Q: What is the target?

A: It is a dinitrogenase iron-molybdenum cofactor biosynthesis domain-containing protein, or possibly one domain of it. The binder is an antibody Fv, with heavy (HC) and light (LC) chains each numbered sequentially.

Q: These are the starting sequences.

Target: MDLIVAFCTDDGENFNDDHFGMAKYFHIYKFSDGRAEFVETRENVKYEEDKSLKHGDPGKARATASVMNGIDVMAGRKFGPNIVRLLNKFVCVVVKTDRIADAVKLINKNMDRIVEEKNKGKKRKHIVLKS

Antibody: VH: EVQLQQSGPELVKPGASVKMSCKASGYTFTQFSMNWVKQSHGKSLEWIGRIVYLYDKTFYNQKFKGKATLTVDKSSRTAHMELRSLTSADSALYFCVRQDNRGGNLSDYWGQGTTVTVSS VL: DILLTQSPAILSVSPGERVSFSCRASQSVLSFLHWYQQRTNGSPRLVIKYATRLESGIPSRFSGSGSGTDFTLSINSVESEDIADYYCQQVLYIPPTFGGGTKLEIK

Here is the predicted structure of the unmutated complex.
Amino acid sequence: MDLIVAFCTDDGENFNDDHFGMAKYFHIYKFSDGRAEFVETRENVKYEEDKSLKHGDPGKARATASVMNGIDVMAGRKFGPNIVRLLNKFVCVVVKTDRIADAVKLINKNMDRIVEEKNKGKKRKHIVLKS
Amino acid sequence: EVQLQQSGPELVKPGASVKMSCKASGYTFTQFSMNWVKQSHGKSLEWIGRIVYLYDKTFYNQKFKGKATLTVDKSSRTAHMELRSLTSADSALYFCVRQDNRGGNLSDYWGQGTTVTVSS
Amino acid sequence: DILLTQSPAILSVSPGERVSFSCRASQSVLSFLHWYQQRTNGSPRLVIKYATRLESGIPSRFSGSGSGTDFTLSINSVESEDIADYYCQQVLYIPPTFGGGTKLEIK
């Protein structure tokens, strides 16, 4: 089974220091049968979030999703309050490492767990991966 | 037709600096990143760094920080590398190498190389 | 830095023979390994991408296999134009690193 994973970044090597949706760019990887390959870089859209909203700004969630065509999994160091909306469409993975290369290996090692979570649909919870 | 035309050979003295160029043609320049690779006499290949136009960022191999400086002139589609404080260890063949941002981390086209000779 | 060890240093074969080039990584790079050919006085040319995928314009006698730490480039019937140095490169980690190369000679 192929999984398409977006990794959030500002520099292409490391995760950004903020929530997934605050990254300038997304690195897109394809995972299949113990293999992984880099597919492309996507630029995030600009959106001024209304942080006064208690459960996150729904407009921010829509903006983040607008660049996620074909994505199965969102991988980042942390997610903002909009994670509840993202889980309806995506598997959300919190990775406890700084470098995207290390996270690619962690995702590859944990593919079965991620696929199981994907199959839960609207009952999904986020996954936490540690090295 | 894709071309990476590198500047000619350099014969320089120790302690000097050299700045070489790599002019790109035949493709959408901003779609690709530019890498630089050193090939020493023993045929060993070492990655020096990469300038990524999309991120407006330059990444260096730690070994070459302080030695190499990578820049680009987008209007002339020309990438540059400057090597400073040259020693005989810097004598080598230097390649510019494009990398396709759309199709992964591929180094799919190499320039012809610039020879740098550092002689006392 | 990820060390790539290529063996042997020199392969000497007769035309038409099958040859295999070995590349071993000091830690897993998954499938993020490329193979290059460099003819005498020439620039490197991409042959195999992502360990197993043949680059466009490369003859089908070339193939690649492996993942993780152990990788192989193969030529199933060597031709004289295949005389070159062959390098592997990992691109998962920065800095990207190259193997020391294997020289192919024809007897």

Where is the site?

A: It spans target strands from Y25 to E43, loops around D11 and R99, and a helix from A101 to N108. The structures and binding outcomes here are all computed predictions, untested by experiment.

Q: HC Y55 lies against target D11, G12, Y25, H27 and T41, hydrogen-bonding to the last two. What does Y55L do?

A: Predicted affinity falls sharply, and the mutant has no reliable docking position. Leucine lacks both the ring and the hydroxyl, which this partly polar patch probably needs.

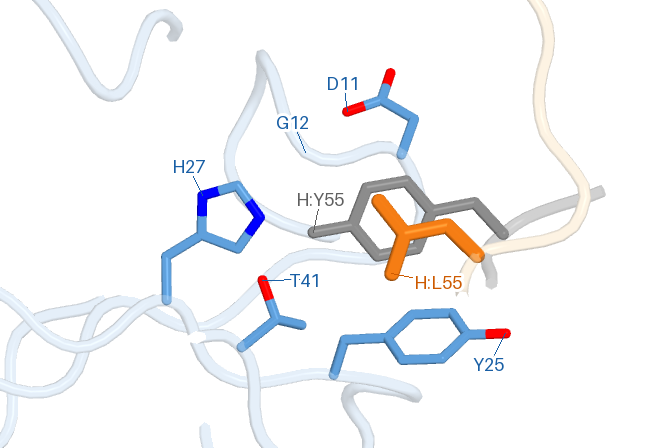
HC Y55L is overlaid on the parent pose near target D11, G12, Y25, H27 and T41, with the old side chain gray, the new one orange and target residues blue. The close-ups each come from a single predicted structure, whose polar contacts are dashed; the text goes by what most predictions agree on, which may be fewer bonds.

Q: HC L54 touches target Y25 and T41, with a backbone hydrogen bond to Y25. LC S31 touches target R35 and bonds to the A36 backbone. What about HC L54P with LC S31I?

A: The pair is expected to hurt badly, leaving no trustworthy pose. Proline has no backbone NH and isoleucine no hydroxyl, so either could disrupt a hydrogen bond.

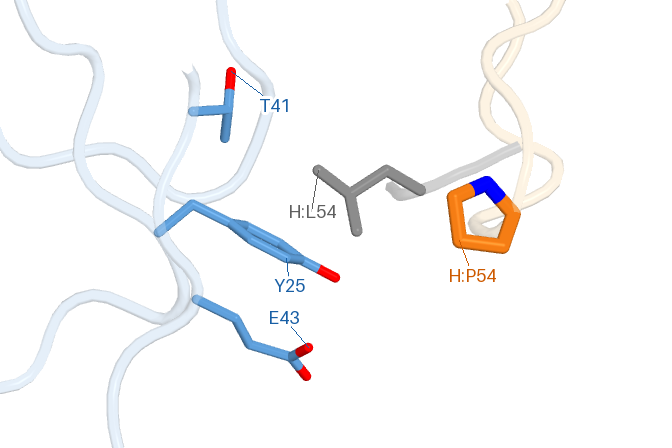
HC L54P is overlaid on the parent pose beside target Y25, T41 and E43.

Q: HC N101 only grazes target F38 through T41. What if N101K accompanies LC S31N, at the position beside target R35 and A36?

A: Predicted affinity rises, and this mutant becomes the parent sequence. LC N31 keeps serine's contacts, while HC K101 finds no steady partner. LC F32 loses its contact with target E37, and LC Y50 a bond to the F38 backbone. The contacts do not explain the gain, and neither mutation can be credited alone.

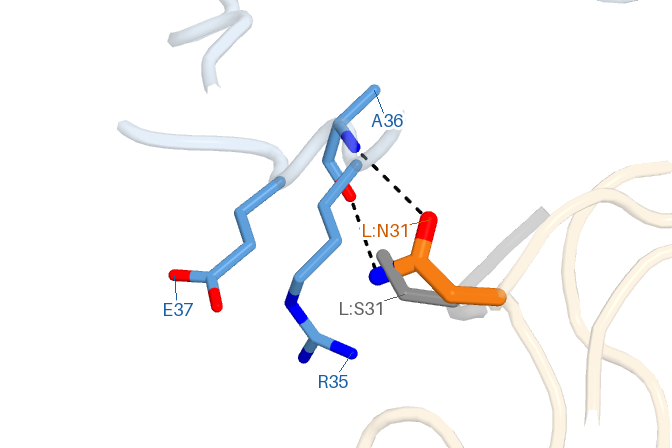
LC S31N is shown with target R35, A36 and E37.

Q: HC L54 now rests against target T41. LC Y50 touches target E37 and bonds through its backbone to R35. How does HC L54K with LC Y50K fare?

A: Predicted affinity drops steeply, with no dependable model of the complex. Both mutations replace largely nonpolar surface with a flexible, charged chain, which may be costly to bury.

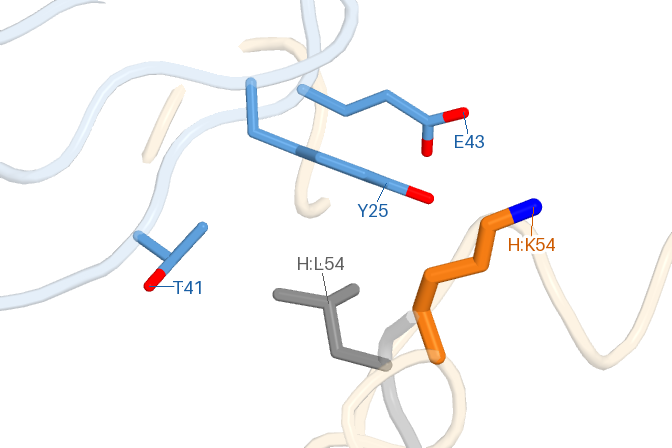
HC L54K is shown near target Y25, T41 and E43.

Q: HC K57 brushes target D11, and LC Q27 hydrogen-bonds to target K105. What follows from HC K57N with LC Q27F?

A: Predicted affinity stays about level, so the parent sequence is kept. HC N57 touches and bonds to target Y25, while LC F27 only skims D102 and K105. HC Y55 trades its G12 and Y25 contacts and its H27 bond for contacts with R42 and E43, and HC F59 reaches G12. Gains and losses may cancel.

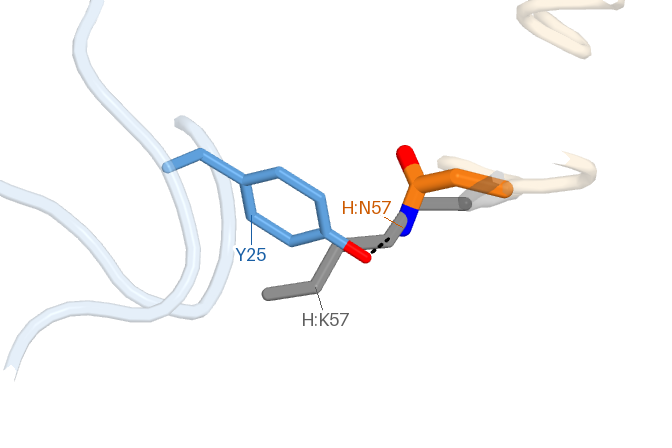
HC K57N is shown beside target Y25, with the parent overlaid on the mutant pose.

Q: Take HC K57, near target D11, again, along with LC N31, which meets target R35 and the A36 backbone. What about K57E with N31T?

A: A large fall in affinity is predicted, and the docking becomes uncertain. Glutamate could be repelled by target D10 and D11, or branched threonine could fit poorly against the strand.

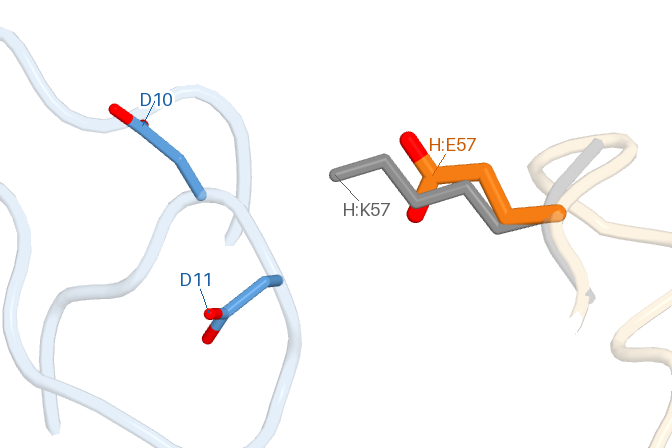
HC K57E is overlaid on the parent pose near target D10 and D11.

Q: LC L92 sits against target A101 and K105. What does L92F do?

A: It is expected to hurt severely, and no convincing pose emerges. The space against the helix probably accommodates leucine but not a larger, rigid ring.

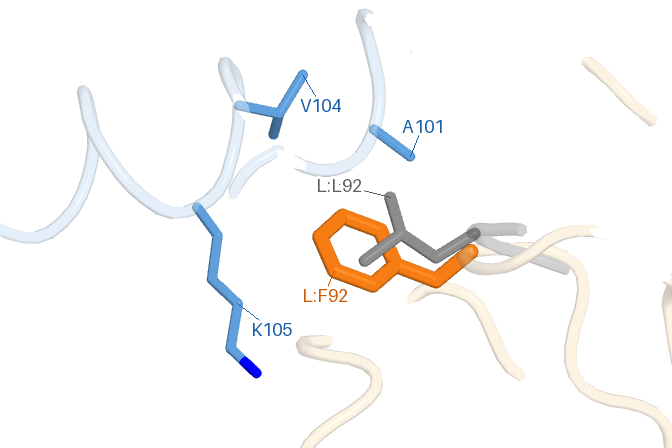
LC L92F is shown with target A101, V104 and K105.

Q: HC G103 hardly contacts target F38. What if G103D is combined with LC N31S, restoring the original residue beside target R35 and A36?

A: Predicted affinity falls a long way. The pose shifts, with HC D103 meeting target H27 and HC Y55 losing G12 and H27. LC S31 keeps the A36 bond but loses R35. Since the starting design docks with serine, a charged side chain replacing flexible glycine is the likelier disruption, though it is not tested alone.

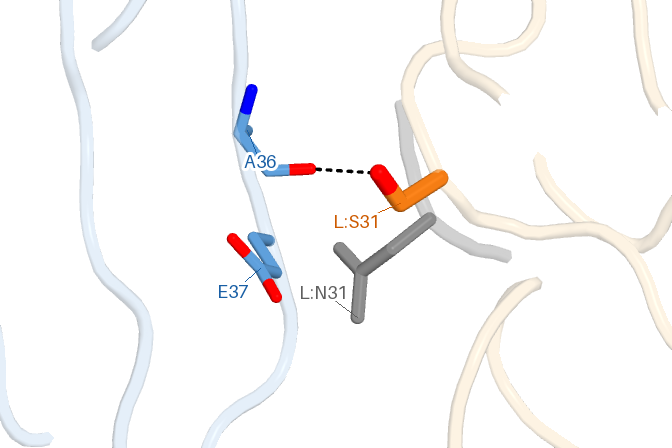
LC N31S is shown with target A36 and E37, with the parent overlaid on the mutant pose.

Q: HC R102 bonds through its backbone to target T41, and LC I94 touches target E13. How about HC R102I with LC I94L?

A: Together they are expected to help, and both enter the parent sequence. Each new residue keeps the old contact, and HC K101 gains a hydrogen bond to the target V39 backbone. The loop may settle better along that strand, but either mutation could be responsible.

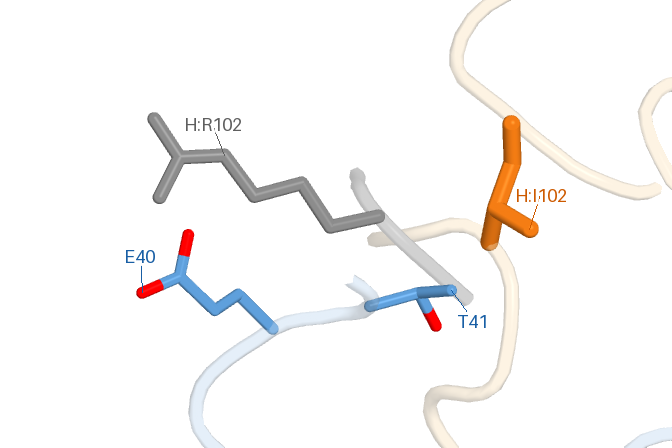
HC R102I is shown beside target E40 and T41.

Q: HC K101 now touches target F38 as well as bonding to V39. LC Y93 contacts target R99, A101, D102 and K105, hydrogen-bonding to the last two. What do HC K101I and LC Y93M do?

A: Predicted affinity falls. LC M93 retains only A101. HC I101 gives up F38 and V39 and takes over the backbone bond to T41 from HC I102, while LC L30 and L92 lose target V104. Losing tyrosine's polar contacts plausibly contributes, although both regions change.

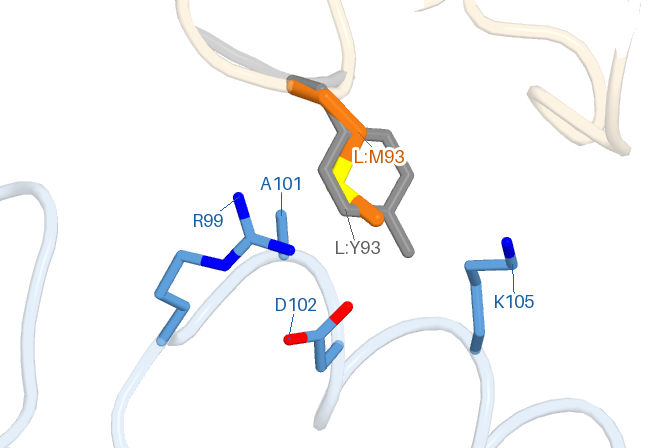
LC Y93M is shown with target R99, A101, D102 and K105.

Q: LC R53 forms a salt bridge with target E37. What happens with R53T?

A: Predicted affinity rises, and T53 joins the parent sequence. Threonine makes only glancing contact with target R35 and E37, so new contacts do not explain the result. One possibility is that repulsion between arginine and target R35 offsets the salt bridge.

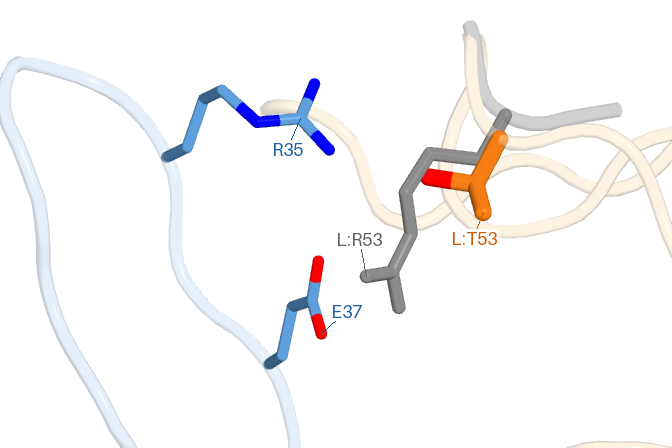
LC R53T is shown near target R35 and E37.

Q: HC G104 grazes target F38. LC Y50 touches target E37 and bonds to R35 and, once again, the F38 backbone. What about HC G104S with LC Y50F?

A: Little changes in predicted affinity, and neither mutation is kept. HC S104 rests against F38, while LC F50 retains only its backbone bond to R35. The hydroxyl may be dispensable, or serine's added contact may compensate.

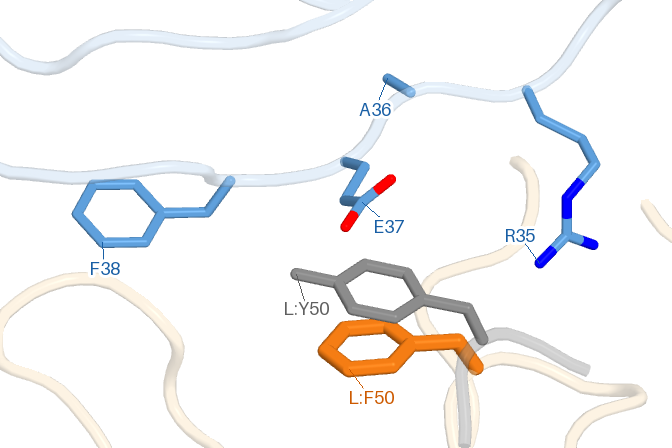
LC Y50F is shown with target R35, A36, E37 and F38.

Q: LC Y93 lies against target R99, A101 and K105, and bonds to D102 and K105. What does Y93S do?

A: It is expected to hurt. Serine only just reaches A101, and LC F32 loses target V104. Together with the methionine mutant, this suggests a need for both tyrosine's reach and its hydroxyl.

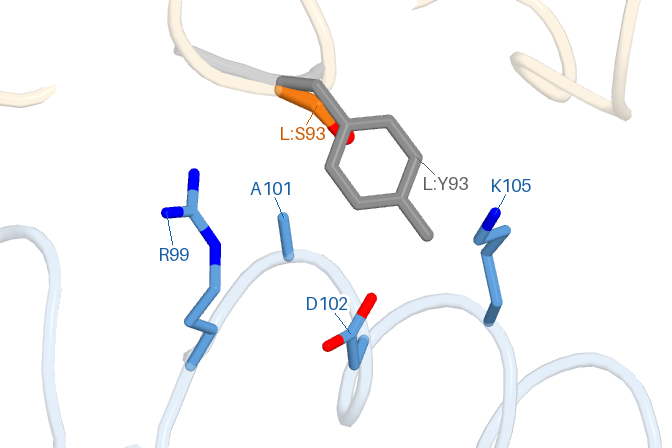
LC Y93S is shown with target R99, A101, D102 and K105.

Q: HC F59 contacts target D11 and E13, and HC N105 brushes target F38. How does F59W with N105S fare?

A: Predicted affinity is essentially unchanged, so the parent sequence stands. HC W59 meets the same two residues, and HC S105 has no lasting contact. There seems to be room for the larger ring, but little to gain.

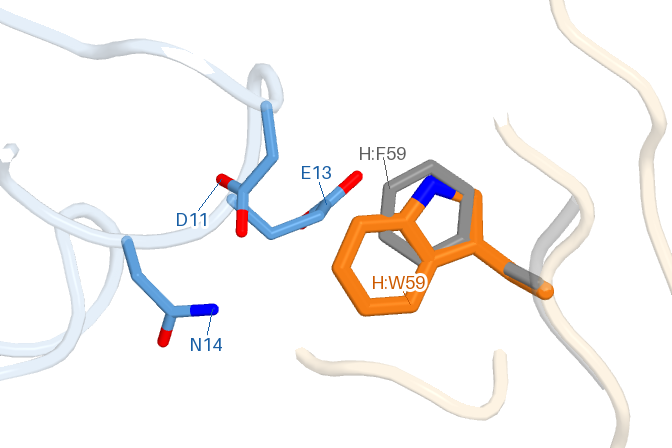
HC F59W is shown beside target D11, E13 and N14.

Q: HC L54 lies against target Y25 and bonds to it through the backbone. What about L54W?

A: Predicted affinity falls heavily, and the mutant cannot be placed reliably. Tryptophan may be too bulky. With the proline and lysine mutants, which each carry a second mutation, this suggests a position particular about shape.

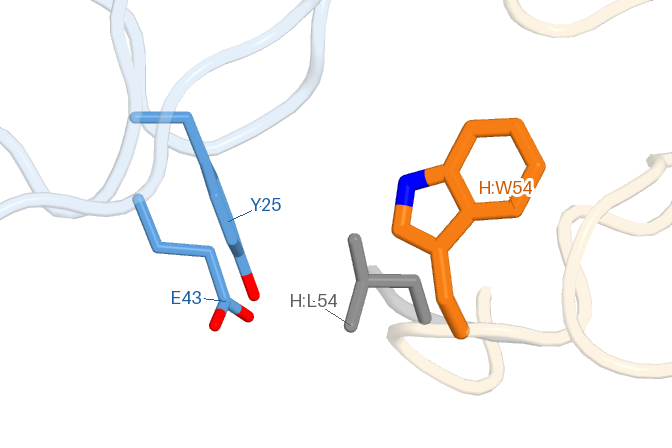
HC L54W is overlaid on the parent pose near target Y25 and E43.

Q: Which design is best overall?

A: The one carrying HC N101K and R102I with LC S31N, R53T and I94L. Its predicted affinity is far above the start, and its interface is modelled with confidence.

Final sequence: VH: EVQLQQSGPELVKPGASVKMSCKASGYTFTQFSMNWVKQSHGKSLEWIGRIVYLYDKTFYNQKFKGKATLTVDKSSRTAHMELRSLTSADSALYFCVRQDKIGGNLSDYWGQGTTVTVSS VL: DILLTQSPAILSVSPGERVSFSCRASQSVLNFLHWYQQRTNGSPRLVIKYATTLESGIPSRFSGSGSGTDFTLSINSVESEDIADYYCQQVLYLPPTFGGGTKLEIK

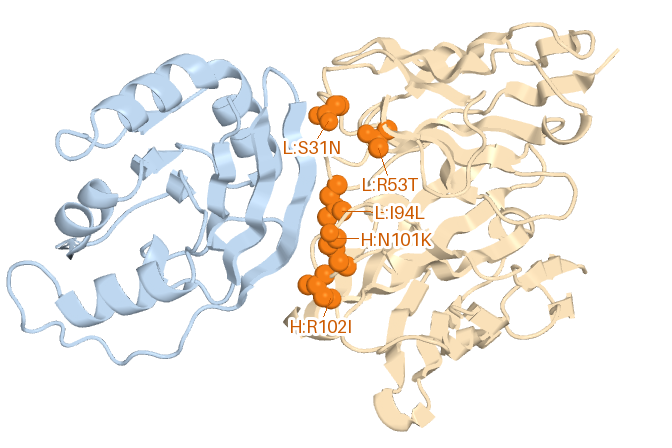
The final complex shows the target in pale blue and the binder in pale orange, with side chains that differ from the start as orange spheres.

Q: What does this target want from a binder?

A: The predictions favor tyrosines that both pack and hydrogen-bond: HC Y55 at target H27 and T41, and LC Y93 at target D102 and K105. They also favor medium-sized aliphatic side chains, with HC L54 against target Y25 and LC L92 against the helix, alongside LC L30 and F32.

Along the target strand, the favored design bonds to the backbone through LC N31, LC Y50 and HC K101, while HC I102 holds T41 and LC L94 meets E13. LC N31, LC L94, HC K101 and HC I102 arrive in pairs, so their individual value is uncertain. At LC 53, small, neutral threonine is preferred to arginine despite the lost salt bridge.

The predictions argue against large rings at HC 54 or LC 92, and against trimming HC Y55 or LC Y93. Less certainly, they disfavor acidic residues at HC 57 or 103, proline or lysine at HC 54, lysine at LC 50, and isoleucine or threonine at LC 31.